# Mutating a nanobody against MotA

The surface this nanobody covers is made mostly of β-strands and their neighboring loops, with leucine, isoleucine and valine side chains lying among charged and polar ones. It belongs to an alphaproteobacterial protein annotated as flagellar motor protein MotA, and the sequence may represent a single domain.

Target sequence: MAEKQIEEFRALFLDRQNQLIADEILSTGTVDYTPIYPREVMKRALTLSASAMIIVHNHPSGDPTPSKADIQMTKQLDEISKSLGIVLHDHLIIARGSEYSFKSEGLL

Starting nanobody: EVQLVESGGGVVQPGGSLRLSCAASGFASFDLIDYWYRQAAGIERELIASILFRGNTDYVKSVKGRFTISRDNSENTMYLQMNSLRAEDTGLYYCAKRLLVPNDSDGGNLVLRKYWGQGTLVTVSS

A model of the two together, with the target as the first chain:
Amino acid sequence: MAEKQIEEFRALFLDRQNQLIADEILSTGTVDYTPIYPREVMKRALTLSASAMIIVHNHPSGDPTPSKADIQMTKQLDEISKSLGIVLHDHLIIARGSEYSFKSEGLL
Amino acid sequence: EVQLVESGGGVVQPGGSLRLSCAASGFASFDLIDYWYRQAAGIERELIASILFRGNTDYVKSVKGRFTISRDNSENTMYLQMNSLRAEDTGLYYCAKRLLVPNDSDGGNLVLRKYWGQGTLVTVSS
């Protein structure tokens, strides 16, 4: 939860009608830097026959500003998902009292 | 367009209880996160409770154990049950939702947007 000392990345996989197929934890860590592997995310998306996904993760620090690693991972995931016909709707970073949307900020 | 309307605010004595409601109207494809914020006089609006679509809840320390956020997806309504109210809980309470909605300016492609209610006043006083 937002009080956690660890980062938790979640993927929400949606079908063509934007109905939730699965909600999965992609990664957990004890520091602000937690690697996400786009190959593993897309493997799940394809296995589930997902048409779209939303990425959600928290920053235990309380600062929702994406790290350079967050930006690079999100950009890679967006490129791969487009090639496979899967929509990355957004990546939302949640911190205590604030949040960051990649879509709203123009990074998606 | 999506609209959120809070209700249930009022005047209550210390130690009392209130239940706030937030009713949503309009179309959304998916309701990702629901929130309650409060704003006391002279203080910035603060997030006090949230509930993720799967039911995971989070609370700030000052309300944990006293306040409970919940949602009823069948009624497009969420709630904040406030117990053991204190004078420090006085303020405007706002609901908010992070919703996946069509973006009219983008040919109806979906975007996550945050919507806010107008606020309901809670006054805790003897």

All structures and binding effects here are computed, not measured, and may be mistaken. Numbering runs sequentially along each chain and follows no antibody scheme. Each candidate is made from, and compared with, the best design so far, called the reference. Mutations always belong to the binder, whose three binding loops are CDR1, CDR2 and CDR3.

## Glutamate in place of Thr57, isoleucine in place of Val111

The predicted outcome for this pair, against the starting nanobody, is a gain. In CDR3, Val111 only grazes the target's Lys103, while isoleucine, one carbon larger, packs against it. In CDR2, Glu57 gives up threonine's faint contact with target Met1. The added packing plausibly helps, though neither mutation is tested alone. Both enter the reference.

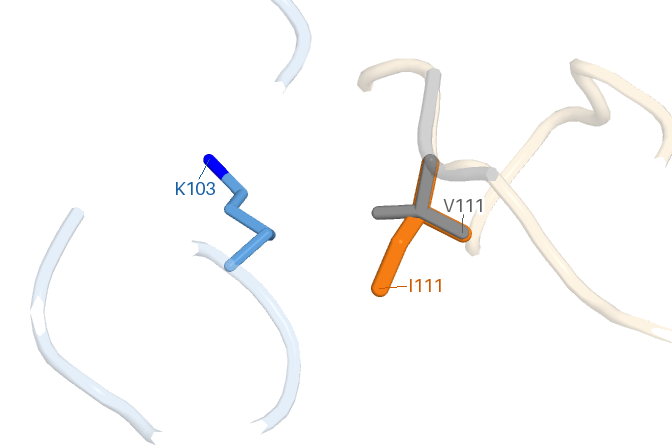
Isoleucine (orange) in place of Val111 (gray), with target Lys103 (blue). Throughout, dashed lines are the polar contacts of just the one model drawn; the text counts only contacts that most of the models share.

## Leucine in place of Phe30, valine in place of Ile33

When these CDR1 mutations are introduced, predicted binding declines. Phe30 spreads its ring over the target's hydrophobic Leu12, Leu14, Leu20 and Ile54, a patch that leucine only skims. Val33 keeps isoleucine's contact with target Ile94, while binder Leu100 leaves target Asn18. Shrinking both side chains may bury less nonpolar surface. The reference stands.

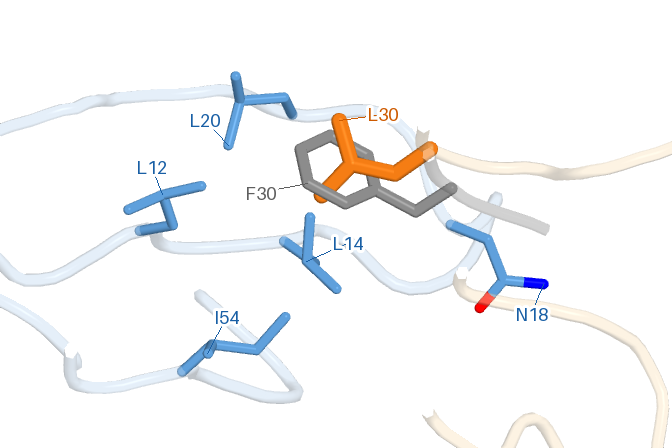
Leucine in place of Phe30, with target Leu12, Leu14, Leu20 and Ile54.

## Lysine in place of Arg54, isoleucine in place of Leu112

These conservative swaps are likely detrimental to binding. Lys54 in CDR2 still rests on target Asp23, and Ile112 in CDR3 keeps target Asp90 while adding Ile54. However, binder Phe30 loses target Leu14 and Ile54, and binder Leu32 trades target Val56 for Leu92. The cost may lie in this disturbance of CDR1.

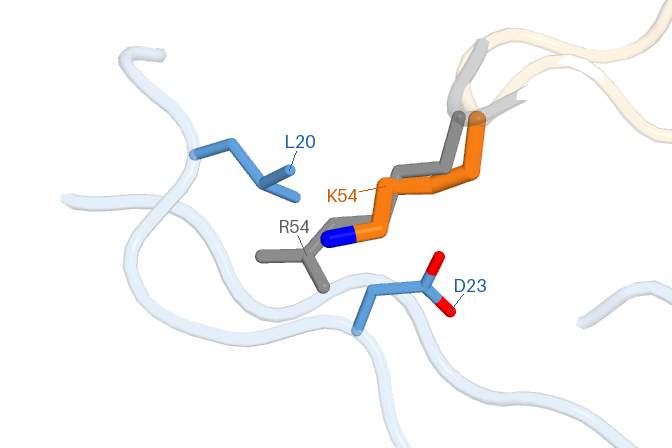
Lysine in place of Arg54, with target Leu20 and Asp23.

## Threonine in place of Ser29, glycine in place of Asp58, isoleucine in place of Leu100

This trio is expected to weaken binding greatly. In the reference, Ser29 and Leu100 both meet target Asn18, Leu100 also meets target His89, and Asp58 has no stable partner. The candidate cannot be placed reliably on the target, so its contacts are unknown. Conceivably, the β-branched side chains or the flexible glycine reshape the loops.

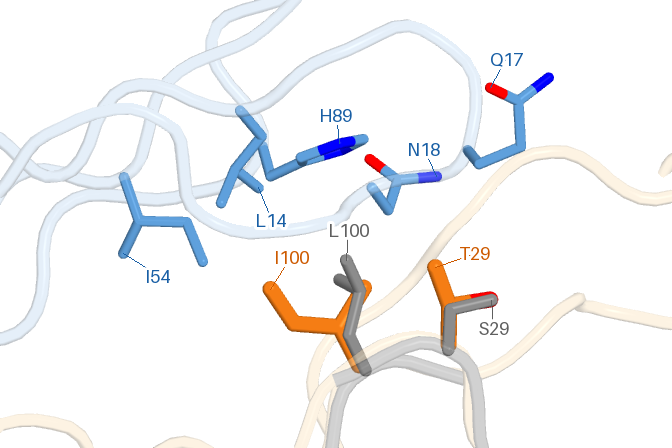
Isoleucine in place of Leu100 and threonine in place of Ser29, overlaid on the reference pose near target Asn18 and His89.

## Aspartate in place of Phe53, glutamine in place of Lys114

Computationally, this candidate binds much less favorably than the reference. Phe53 in CDR2 covers target Leu12, Leu20 and Asp23. Aspartate keeps only the Leu12 packing and brings its negative charge close to Asp23, so repulsion is a reasonable suspect. Position 114 in CDR3 just brushes target Glu99 with either side chain.

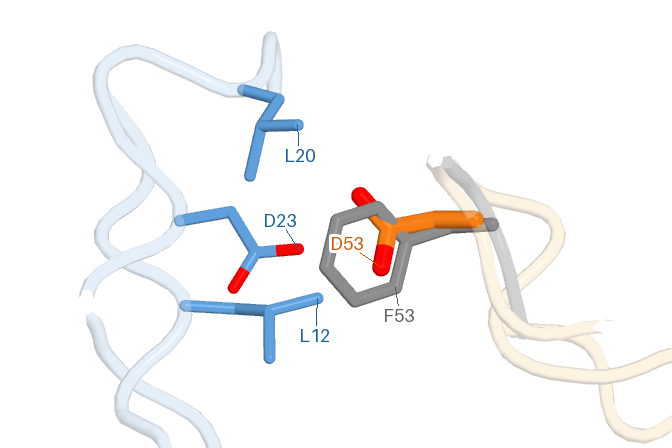
Aspartate in place of Phe53, with target Leu12, Leu20 and Asp23.

## Tryptophan in place of Asp58, histidine in place of Lys114

With this pair, the modelled nanobody binds far more loosely. Asp58 in CDR2 has no lasting contact, whereas tryptophan hydrogen-bonds to target Glu3 and lies against Glu3 and Arg96. His114 grazes target Glu99 as lysine does, though histidine is mostly uncharged. The contacts do not explain the loss, a reminder that adding them need not help.

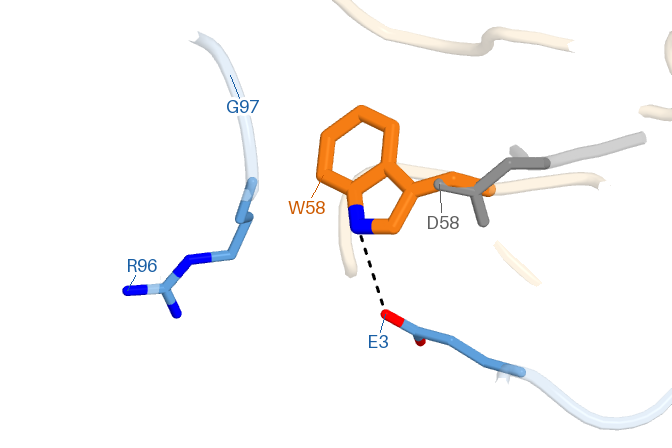
Tryptophan in place of Asp58, with target Glu3, Arg96 and Gly97.

## Arginine in place of Leu52, glutamine in place of Asn56

The predicted outcome for these CDR2 mutations is a large loss. Both original residues lightly touch target Arg10. Gln56 loses that touch, and Arg52 instead skims target Val56, Asn58 and Ile94. Binder Phe30 also comes off target Leu12, Leu14 and Ile54. A long, charged side chain near largely nonpolar surface may unsettle the packing around it.

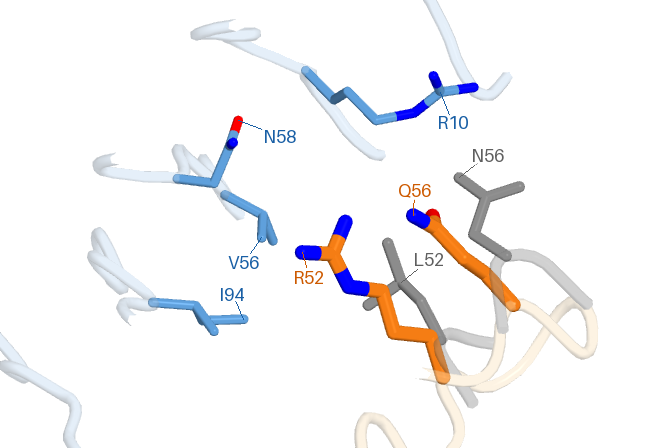
Arginine in place of Leu52 and glutamine in place of Asn56, with target Arg10, Val56, Asn58 and Ile94.

## Glutamine in place of Ser29, histidine in place of Leu110

When these mutations are introduced, predicted binding holds steady. Gln29 in CDR1 packs against target Asn18 and His110 in CDR3 against target His89, as their predecessors do. Elsewhere, binder Phe30 loses some packing, while binder Asp58 gains a hydrogen bond to the backbone of target Glu3. Both substitutions seem tolerated, but neither is carried forward.

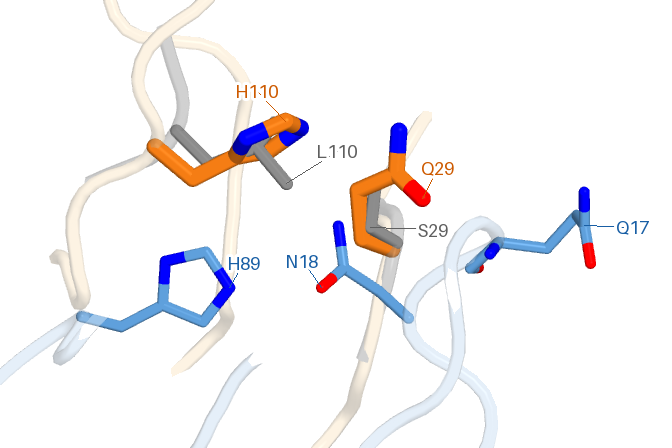
Histidine in place of Leu110 and glutamine in place of Ser29, with target Gln17, Asn18 and His89.

## Glycine in place of Tyr35, serine in place of Tyr59

Removing these tyrosines is likely very detrimental to binding. Tyr35 in CDR1 leans on target Glu99 and hydrogen-bonds to it, and glycine loses both interactions. Position 59 in CDR2 has no stable target contact before or after. The missing Glu99 interaction is the simplest explanation, although either ring could also support the nanobody's fold.

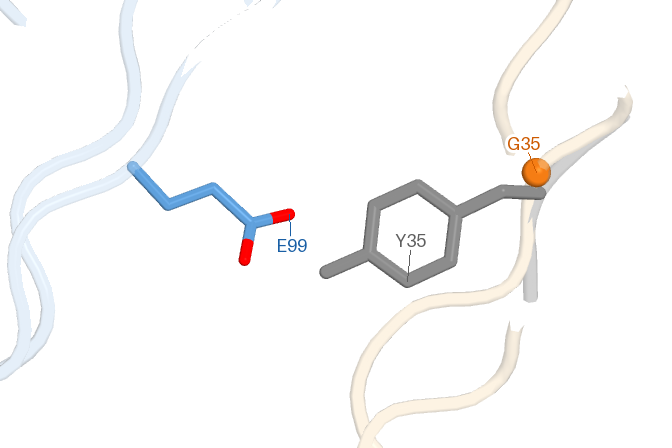
Glycine in place of Tyr35, with target Glu99.

## Tryptophan in place of Phe53, glycine in place of Arg98, proline in place of Leu100

Together these are expected to weaken binding sharply. Trp53 reaches target Arg10 and Val56 and hydrogen-bonds to Asp23. In CDR3, however, Gly98 forfeits arginine's salt bridge to target Glu99 and its packing with Leu92, while Pro100 leaves target Asn18 and His89. The nanobody shifts on the surface, and the CDR3 losses probably outweigh its new contacts.

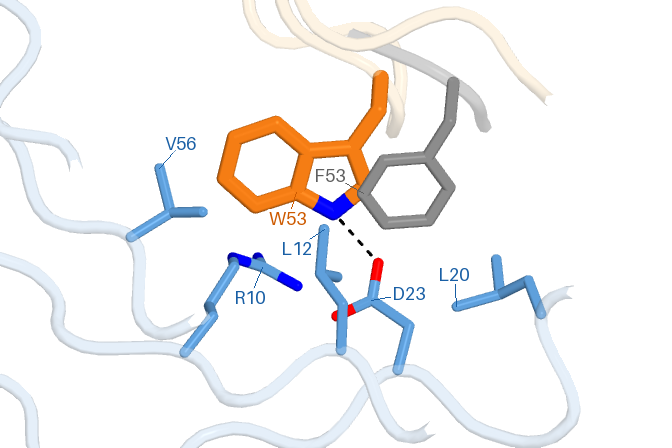
Tryptophan in place of Phe53, with target Arg10, Leu12, Asp23 and Val56.

## Glutamine in place of Arg54, phenylalanine in place of Leu100, isoleucine in place of Leu110

Computationally, this candidate compares very unfavorably with the reference. Gln54 stays against target Asp23, while Ile110 retains only a light touch on target His89. Phe100 keeps leucine's partners and extends onto target Leu14 and Ile54, both of which binder Phe30 loses as the nanobody repositions. The two rings may be competing for one patch.

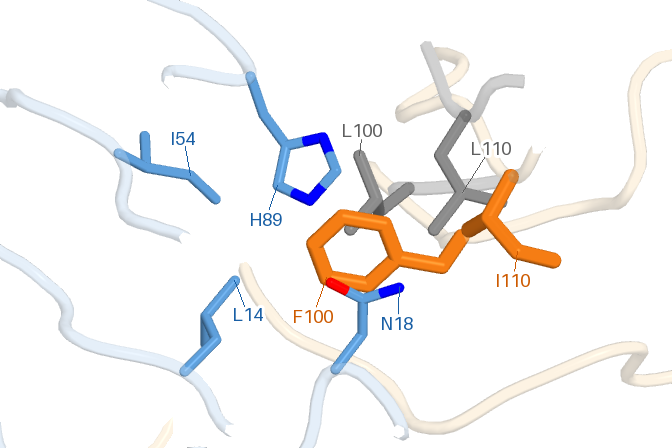
Phenylalanine in place of Leu100 and isoleucine in place of Leu110, with target Leu14, Asn18, Ile54 and His89.

## Tyrosine in place of Arg98, tyrosine in place of Leu112

With these CDR3 tyrosines, modelled binding is much looser. Tyr98 touches target Glu99 but, lacking a charge, cannot replace the salt bridge. Tyr112 exchanges target Asp90 for Ile54 and Leu92, while binder Phe30, Leu47 and Leu100 each lose packing. Both the missing charge and the added bulk may contribute.

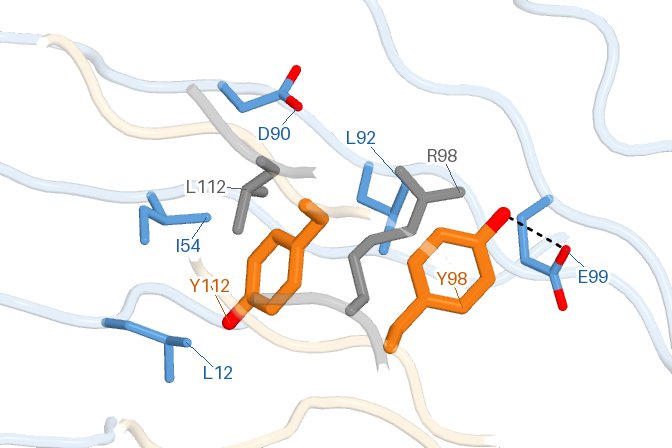
Tyrosines in place of Leu112 and Arg98, with target Ile54, Asp90, Leu92 and Glu99.

## Methionine in place of Phe30, histidine in place of Tyr35

The predicted outcome for this CDR1 pair is a large loss. Met30 holds target Leu14 and Leu20 but releases Leu12 and Ile54, and binder Leu32 leaves target Val56. His35 preserves both the hydrogen bond and the packing with target Glu99. Thinner hydrophobic coverage may matter, but the contacts hardly account for so large a drop.

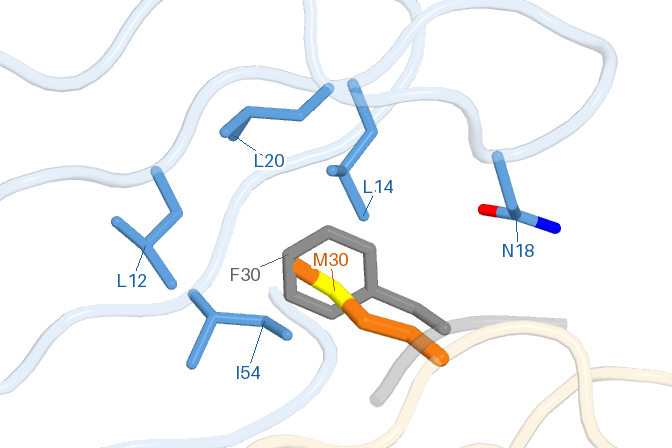
Methionine in place of Phe30, with target Leu12, Leu14, Leu20 and Ile54.

## Threonine in place of Phe53, asparagine in place of Arg54

When these CDR2 mutations are introduced, predicted binding improves. Thr53 only brushes target Leu12 and Leu20, which phenylalanine covers, but binder Leu32 now settles against Leu12. Asn54 keeps arginine's packing with target Asp23 and adds a hydrogen bond to it. Small, neutral polar residues may fit this spot better, though their separate contributions are unknown. Both join the reference.

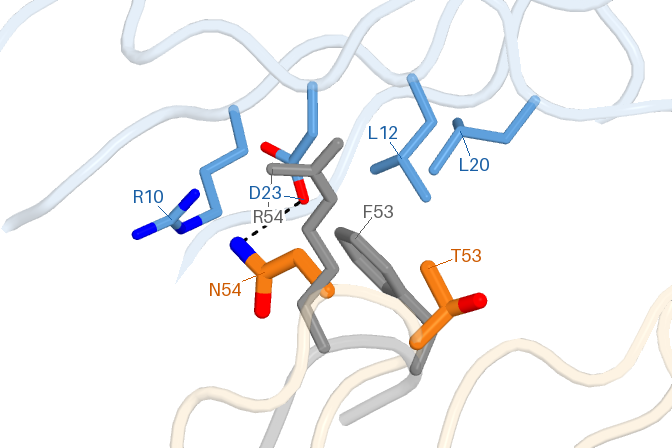
Asparagine in place of Arg54 and threonine in place of Phe53, with target Arg10, Leu12, Leu20 and Asp23.

## Leucine in place of Phe30, phenylalanine in place of Leu110, lysine in place of Arg113

This combination is likely beneficial for binding. Leu30 touches the hydrophobic patch more lightly than phenylalanine, Phe110 trades leucine's contact with target His89 for Asn18, and position 113 stays off the target. Binder Ser29 gains a hydrogen bond to the Asn18 backbone and framework Leu47 regains target Gly97, although binder Asn54 lets go of target Asp23.

Leu30 also appears in an earlier losing pair, so its effect may depend on context, or its companions may supply the gain. All three mutations are carried forward.

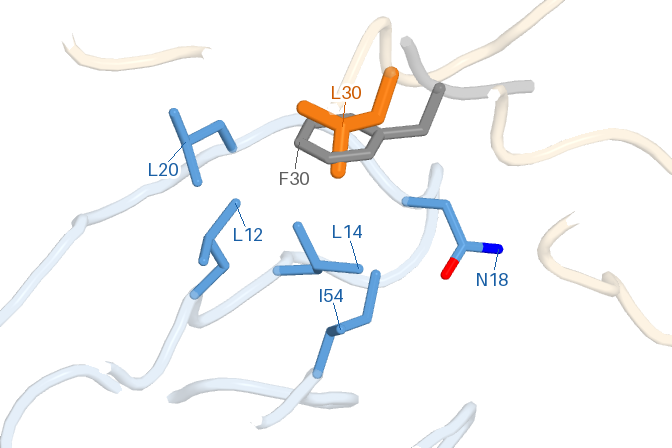
Leucine in place of Phe30, with target Leu12, Leu14, Asn18, Leu20 and Ile54.

## Lysine in place of Thr53, aspartate in place of Tyr59

These CDR2 mutations are expected to weaken binding. Lys53 packs against target Leu20 more firmly than threonine does, but binder Leu32 loses target Val56. Asp59 drops tyrosine's slight contact with target Glu3. The lost nonpolar packing may outweigh the new contact, and the reference is kept.

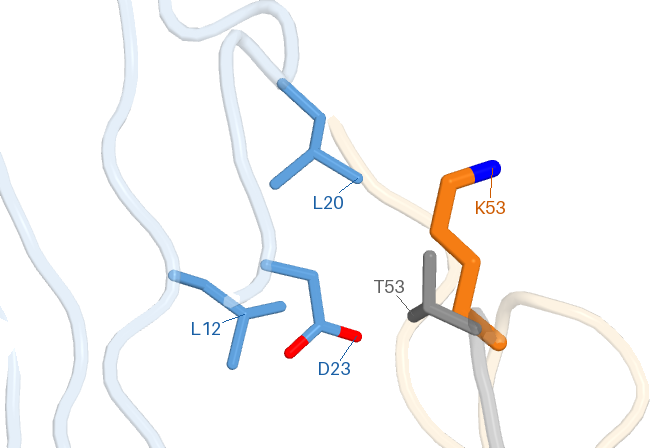
Lysine in place of Thr53, with target Leu12, Leu20 and Asp23.

## Glycine in place of Arg98, glutamine in place of Leu100

Computationally, this candidate binds far less favorably than the reference, and no dependable arrangement on the target emerges. The mutations remove the arginine that pairs with target Glu99 and the leucine that lies against target Asn18 and His89. Again, changing both positions appears costly, without revealing which matters more.

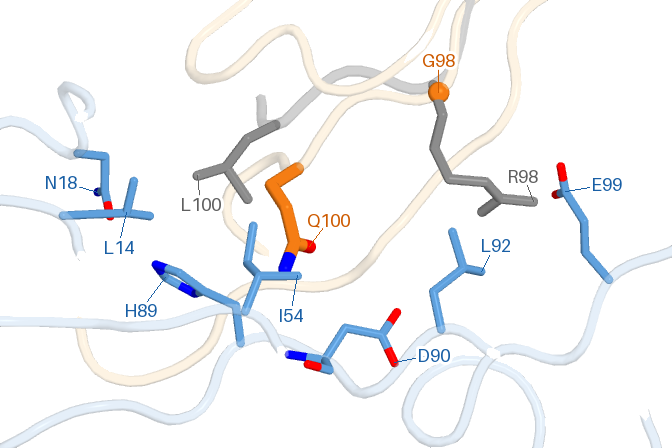
Glutamine in place of Leu100 and glycine in place of Arg98, overlaid on the reference pose near target Asn18, His89, Leu92 and Glu99.

## Serine in place of Leu30, phenylalanine in place of Thr53, histidine in place of Asp58

With this trio, predicted binding is far looser, and the complex is too uncertain to read contacts from. His58 removes a negative charge near target Glu3, and Phe53 restores a residue that earlier references accommodate. Suspicion therefore falls on small, polar Ser30 facing the hydrophobic patch, though nothing isolates it.

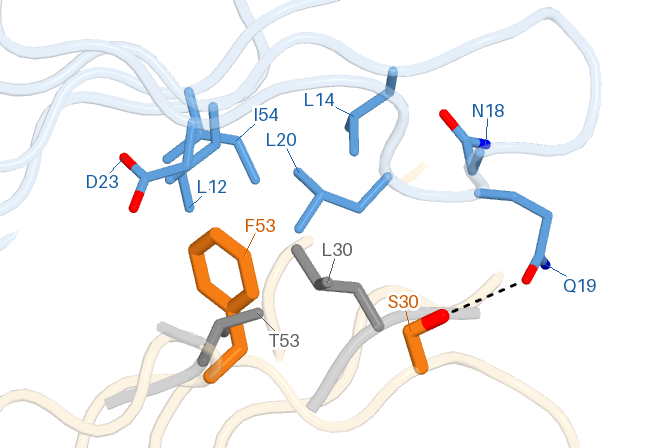
Serine in place of Leu30 and phenylalanine in place of Thr53, with target Leu12, Leu14, Leu20, Asp23 and Ile54.

## Glycine in place of Ser29, aspartate in place of Asn54

The predicted outcome for this pair is a loss. Gly29 gives up serine's hydrogen bond and packing with target Asn18 and merely grazes Gln19. Where Asn54 rests on target Arg10, aspartate forms a salt bridge, but it also sits near the like charge of target Asp23. Repulsion, the lost hydrogen bond or both may outweigh the new ion pair.

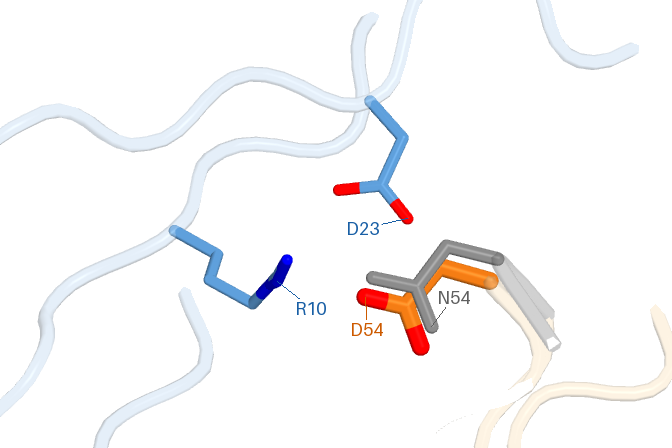
Aspartate in place of Asn54, with target Arg10 and Asp23.

## The final design

The best design carries Leu30, Thr53, Asn54, Glu57, Phe110, Ile111 and Lys113. It is predicted to bind far better than the starting nanobody, and its interface is modelled with confidence.

Final sequence: EVQLVESGGGVVQPGGSLRLSCAASGFASLDLIDYWYRQAAGIERELIASILTNGNEDYVKSVKGRFTISRDNSENTMYLQMNSLRAEDTGLYYCAKRLLVPNDSDGGNFILKKYWGQGTLVTVSS

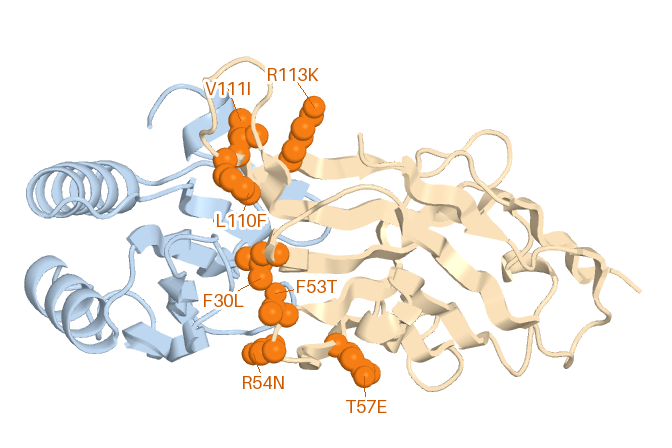
The final complex, with the target pale blue, the binder pale orange and side chains that differ from the start as orange spheres.

## What this target wants from a binder

Because the mutations come in groups, each preference is an inference. The predictions favor meeting target Glu99 with a hydrogen-bonding tyrosine at binder position 35 and positive side chains at 98 and 114. Every candidate that replaces Tyr35, Arg98 or Lys114 fares much worse.

They also favor medium-sized aliphatic side chains across the interface: binder Leu32 on target Leu12 and Val56, binder Ile33 on target Ile94, binder Leu100 on target Asn18 and His89, binder Ile111 on target Lys103, and binder Leu112 on target Ile54 and Asp90. Binder position 30 suits leucine or phenylalanine, depending on context, while binder Ser29 and Phe110 offer target Asn18 a hydrogen bond and packing. Near target Arg10 and Asp23, the favored pair at binder positions 53 and 54 is small, polar and neutral.

The predictions disfavor negative charge beside target Asp23, arginine at binder position 52, aromatic bulk at 98, 100 or 112, and glycine in place of a side chain that holds the target.